# Design review: a minibinder for the Par6 alpha PDZ domain

The target is the PDZ domain of human Partitioning defective 6 homolog alpha.

Target sequence: RVRLHKHGSDRPLGFYIRDGMSVRVAPQGLERVPGIFISRLVRGGLAESTGLLAVSDEILEVNGIEVAGKTLDQVTDMMVANSHNLIVTVKPAN

Starting binder: SGEQEERDMALIFEVADKAFAEAVAIFFRVAGKYPGERFKREFRRELRRLLRREGRKAGMSERVFEEMHKIVFQFARVEFAAEQ

Co-folded model of the target and the binder:
Amino acid sequence: RVRLHKHGSDRPLGFYIRDGMSVRVAPQGLERVPGIFISRLVRGGLAESTGLLAVSDEILEVNGIEVAGKTLDQVTDMMVANSHNLIVTVKPAN
Amino acid sequence: SGEQEERDMALIFEVADKAFAEAVAIFFRVAGKYPGERFKREFRRELRRLLRREGRKAGMSERVFEEMHKIVFQFARVEFAAEQ
């Protein structure tokens, strides 16, 4: 869980997201399902400064709400709604 | 391939970085002009025009351009909303 607190900061949030494929365990074995991933960290931004986020990390939750089954547009809407006190839960790529 | 995807991402972000200042200007101009529900549609359209122009200058394929537009559109919405 990573907090990006924009309030009182001049730094940009500084991360990009994209669609990708995640692998999860299902009753019939491994499944590939749509997922949302960090595609870039902007140098000098809040996301990079945490040291807790990396390119290819998967976004699992935005402010405690799961992103599974949501489109990129919908996940972006969630982030916009929480943009001043954004909390992301990630699954590390490594 | 993972190598091709990395090259595509590098091109996307190179072009997006060159277009950044104009994308910011578009964001705030459209936000000042249209109410919330129309803003998203109008910003998507105007940003697409900018990015298509810049992608053509960079020789970008249509597939890579569509990916760039999607990525940059969502980034700008989050990033510039946080500036308000």

Every structure and outcome here is a computed prediction, and none comes from an experiment.

1. The first step makes F75->L in the binder's third helix. Predicted affinity falls sharply. Binder F75 lies against target F15 and Y16, whereas the leucine variant cannot be placed reliably on the target. Leucine is also hydrophobic, so the loss suggests that this aromatic patch needs the size and flat face of a ring.

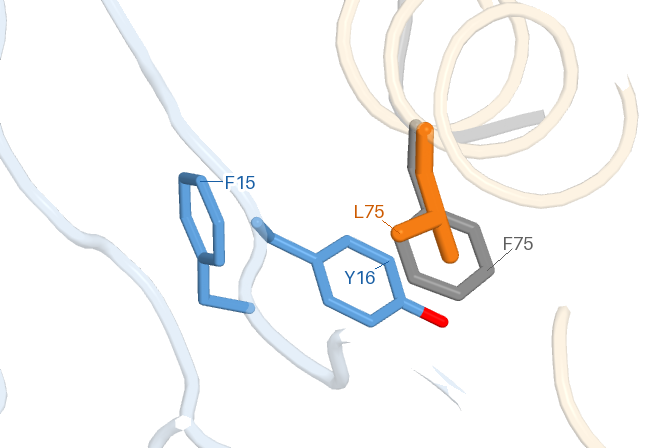
Binder F75->L beside target F15 and Y16, with the old side chain gray, the new one orange and target residues blue. Throughout, dashed lines are the polar contacts of just the one model drawn; the text follows the consensus of the predictions, so the two can differ.

2. F13->D in helix 1, K40->H in helix 2 and R77->N in helix 3 together give much lower predicted affinity. Binder F13 covers target Y16, S39 and R40, while binder K40 and R77 form salt bridges with target D77. The variant has no dependable binding pose. Losing either the ring or the positive charges could be responsible.

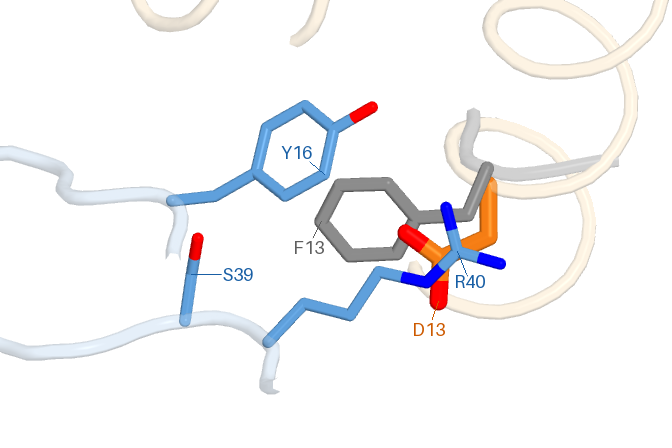
F13->D near target Y16, S39 and R40, with the variant overlaid on the earlier pose.

3. With V78->P in helix 3, predicted affinity drops steeply. The valine rests against target M79, and with proline the binder's placement becomes uncertain. Proline lacks the backbone NH that a helix uses for hydrogen bonding, so it probably distorts the helix carrying much of the interface.

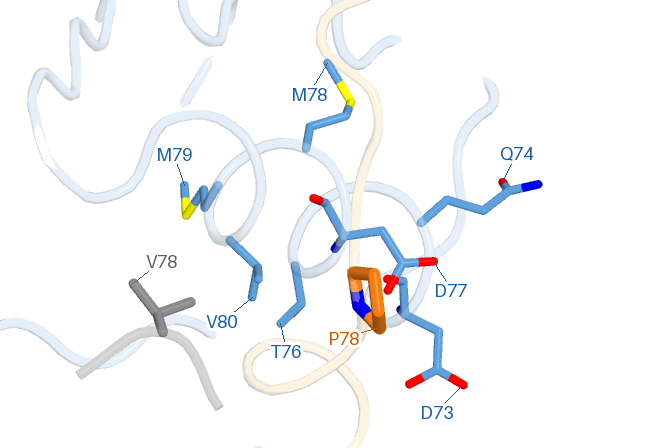
V78->P overlaid on the earlier pose, near target T76, M79 and V80.

4. E79->R, also in helix 3, lowers predicted affinity. The glutamate touches target P12 and L13 and hydrogen-bonds to the backbone of L13 and G14. Arginine keeps only the P12 contact, probably because it cannot accept hydrogen bonds from that loop's NH groups. Binder F75 gains contact with target V42, but binder E83 loses its salt bridge to target K6.

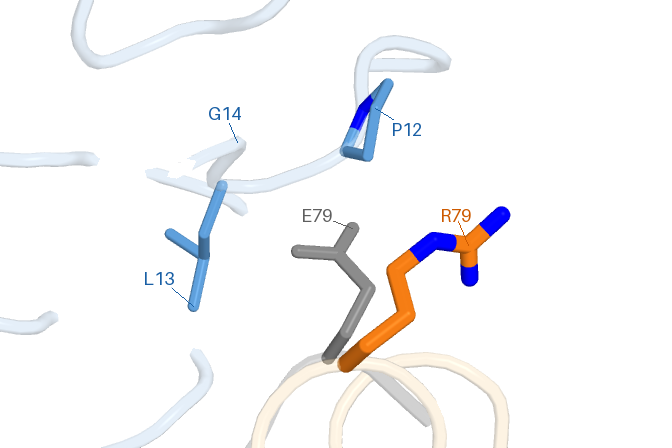
E79->R beside target P12, L13 and G14.

5. Near the end of helix 3 comes A81->S, and predicted affinity rises. Alanine sits against target V80, while serine only grazes target V80, S83 and H84. A small polar group may suit this edge of the site, though the contacts do not explain the gain. This variant becomes the running best.

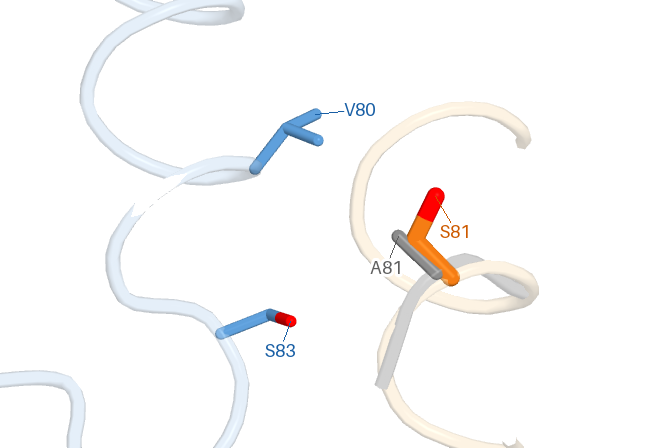
A81->S next to target V80 and S83.

6. For F75->H, predicted affinity is far below that of the running best. Histidine still touches target Y16, but exchanges packing against target F15 for a hydrogen bond to its backbone. The pose shifts, and the bridge from binder E83 to target K6 disappears. Taken with the leucine result, this suggests the position needs a ring that is also nonpolar.

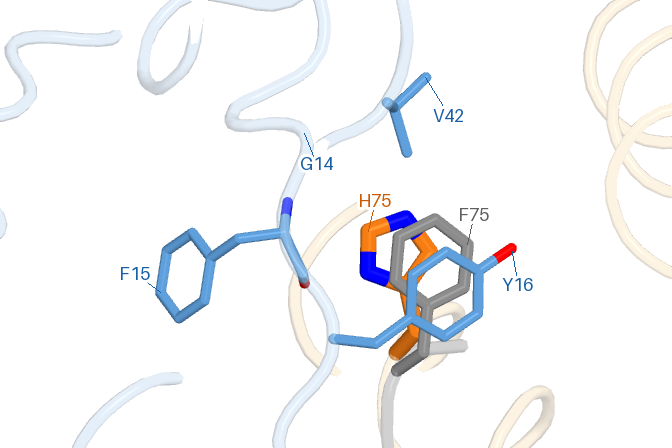
F75->H among target G14, F15, Y16 and V42.

7. This step combines E67->D, F75->Y and R77->N, all in helix 3. Predicted affinity falls a long way, and no reliable pose emerges. Binder E67 only brushes target R18, but F75 meets target F15 and Y16, and R77 now bridges target D73 and D77. A poorly accommodated tyrosine hydroxyl or the missing positive charge could each explain the loss.

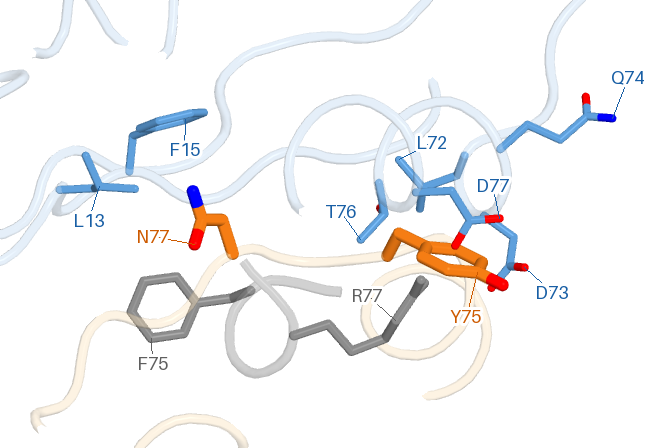
F75->Y and R77->N overlaid on the earlier pose, near target F15, D73, T76 and D77.

8. Predicted affinity is much lower with E5->Q, K40->Y and V78->Y, spread across the three helices. Binder Q5 gives up the salt bridge to target R18, and Y40 loses those to target D73 and D77. Binder Y78 reaches beyond target M79 to I17, T76 and the F15 backbone. However, binder A82 loses target L13 and S83, and E83 loses target K6. The lost charge pairs may outweigh the tyrosine's added contacts, but no mutation is isolated.

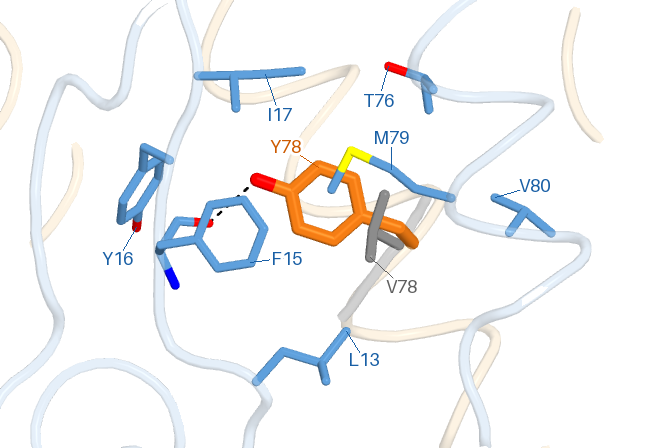
V78->Y among target F15, I17, T76 and M79.

9. P35->K, in a binder loop, reduces predicted affinity. Neither residue makes lasting contact with the target, so the interface offers no explanation. Proline's rigidity may help hold the binder's own loop in shape.

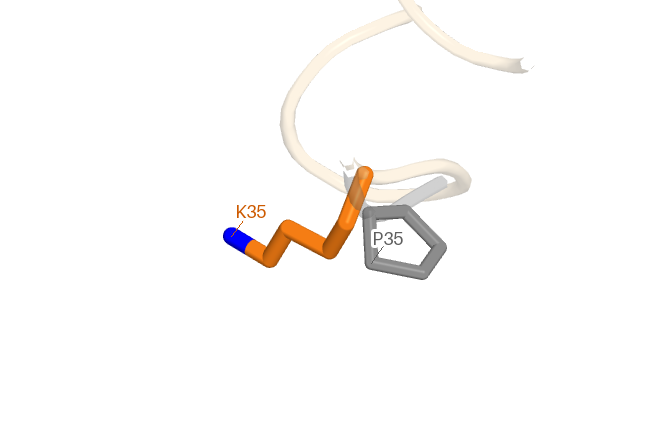
P35->K, with no target residue close enough to draw.

10. V24->R in helix 1 joins Q74->N and E79->Q in helix 3, and predicted affinity is higher. Position 24 stays clear of the target. Binder N74, though shorter than glutamine, keeps the packing against target L72 and T76 and the hydrogen bonds to D73 and T76. Binder Q79 retains only the bond to the target G14 backbone. Binder R77 gains target V80, while salt bridges from binder K40 and R77 to target D73, and from binder E83 to target K6, are lost. These contacts do not account for the gain or single out a mutation. All three are carried into the running best.

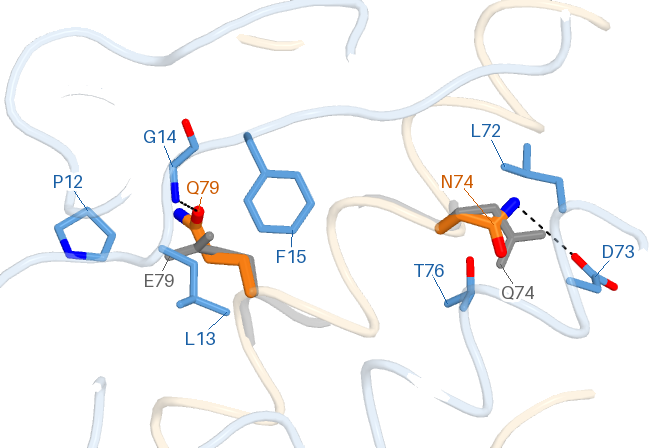
Q74->N and E79->Q with target L13, G14, L72, D73 and T76.

11. Three helix 3 mutations, F75->I, R77->V and Q79->L, send predicted affinity far down. The variant finds no convincing pose. It gives up the ring against target F15 and Y16, the charge facing target D77 and the amide bonded to target G14. Aliphatic side chains can reproduce none of these, although their separate costs are unknown.

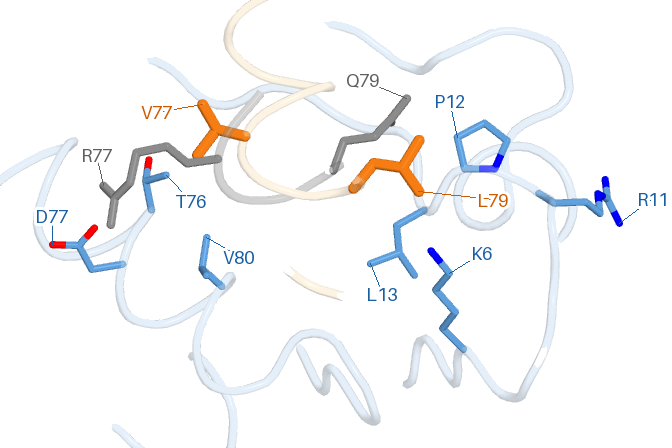
Q79->L and R77->V near target P12, L13, T76, D77 and V80.

12. Predicted affinity falls with Q79->A alone. Alanine cannot make glutamine's hydrogen bond to the target G14 backbone and has no stable target contact. Binder R77 also leaves target V80. Since alanine suits helices well, the missing side-chain interaction is the likelier cause.

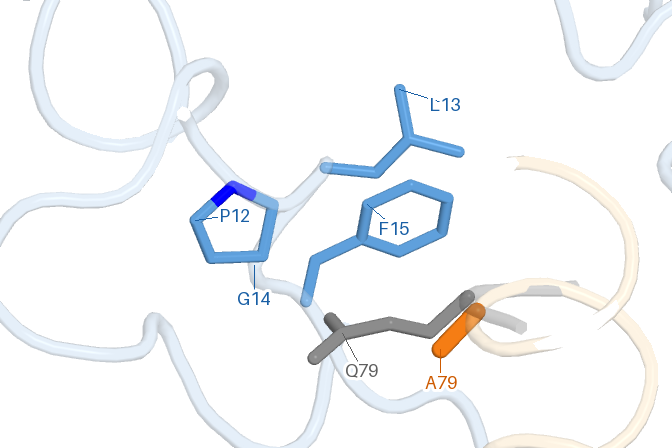
Q79->A facing target P12, L13, G14 and F15.

13. F75->L is tried on the current running best, and predicted affinity is again much lower. Without the ring against target F15 and Y16, the pose is once more unresolved. The mutations adopted since step 1 apparently do not ease the dependence on phenylalanine.

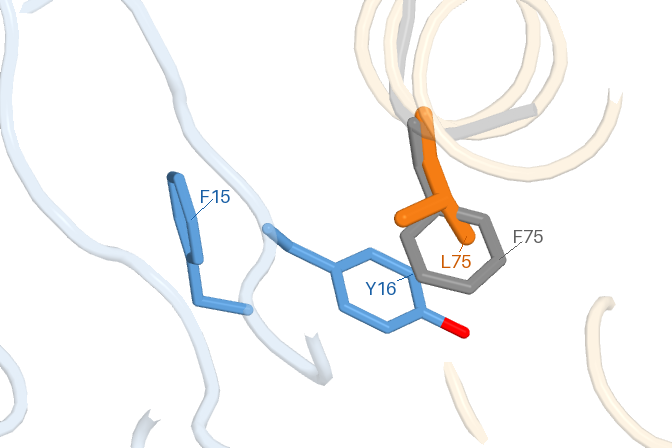
F75->L beside target F15 and Y16.

14. F73->L in helix 3 leaves predicted affinity essentially unchanged. The phenylalanine only skims target D73, and leucine makes no persistent contact, which suggests a peripheral position. Binder N74 gains target I17 but loses L72 and its hydrogen bond to D73, and binder K70 also loses target L72. The mutation is not kept.

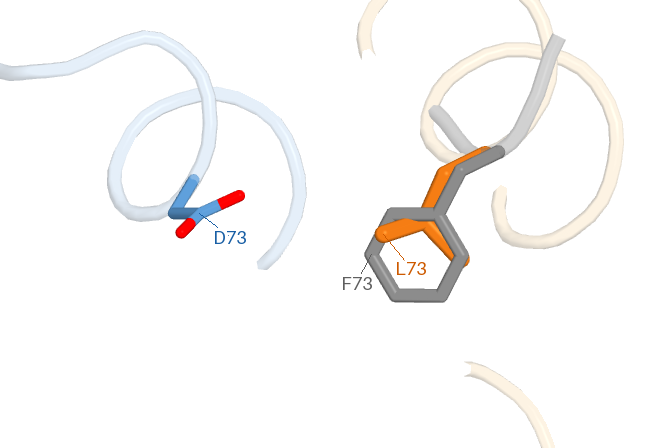
Binder F73->L near target D73.

15. With Q79->G, predicted affinity falls markedly. As with alanine, the bond to target G14 and binder R77's contact with target V80 vanish, although binder V78 picks up target T76. The larger penalty may reflect glycine's tendency to loosen a helix.

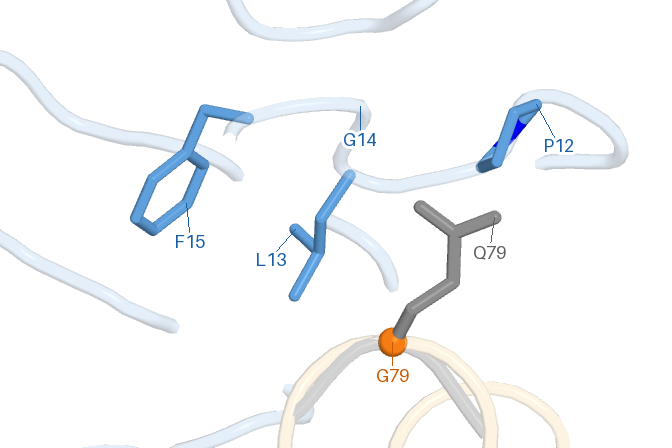
Q79->G opposite target P12, L13, G14 and F15.

16. F13->H and K18->R in helix 1, with V78->Y in helix 3, hold predicted affinity about level. Binder H13 preserves the packing against target Y16, S39 and R40 and adds a hydrogen bond to S39. Binder position 18 remains off the interface. Binder Y78 contacts target L13, F15, I17, T76 and M79 and bonds to the F15 and I17 backbone. Binder A16 and F75 gain target Y16 and V42 respectively, but R77 loses target V80, and A82 loses target K6 and L13. Tyrosine can thus be accommodated, hinting that the other mutations hurt in step 8, though the background differs. None of the three is kept.

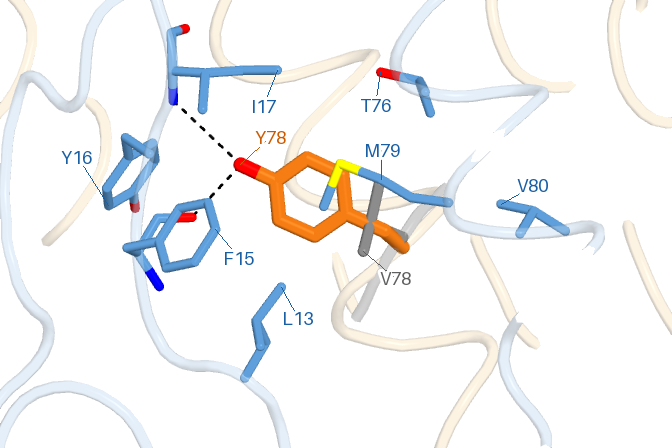
V78->Y among target L13, F15, I17, T76 and M79.

The best design overall comes from step 10. It carries V24->R, Q74->N, E79->Q and A81->S, with a confidently modelled interface and predicted affinity far above the start.

Final binder: SGEQEERDMALIFEVADKAFAEARAIFFRVAGKYPGERFKREFRRELRRLLRREGRKAGMSERVFEEMHKIVFNFARVQFSAEQ

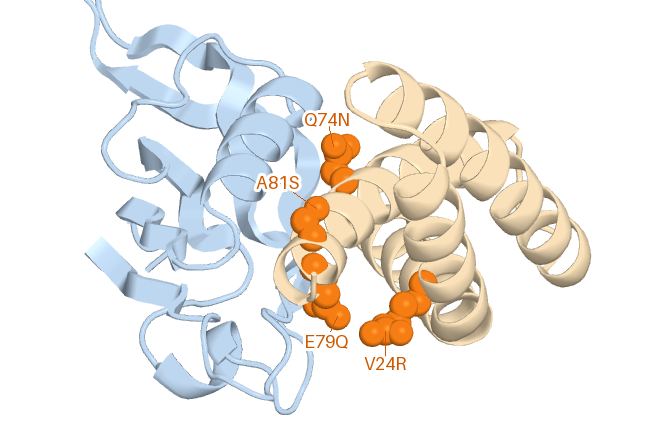
The final complex, with the target pale blue, the binder pale orange and side chains that differ from the start as orange spheres.

The predictions favor an unbroken third helix with phenylalanine at binder position 75, against target F15 and Y16. Position 79 does best with glutamine or glutamate, which can hydrogen-bond to the backbone around target G14. Asparagine or glutamine at 74 engages target D73 and T76. Valine at 78 suffices against target M79, and serine is preferred to alanine at 81. On helix 1, a ring at 13 covers target Y16, S39 and R40.

Complementary charges surround this core. Binder K40 and R77 pair with target D77, binder R44 with target D73, binder K70 with target D19, binder E5 with target R18, and binder D17 with target R40. These look worth keeping, though none was mutated alone.

The predictions argue against replacing binder F75 or the loop's P35, and against proline at 78 or arginine, alanine or glycine at 79.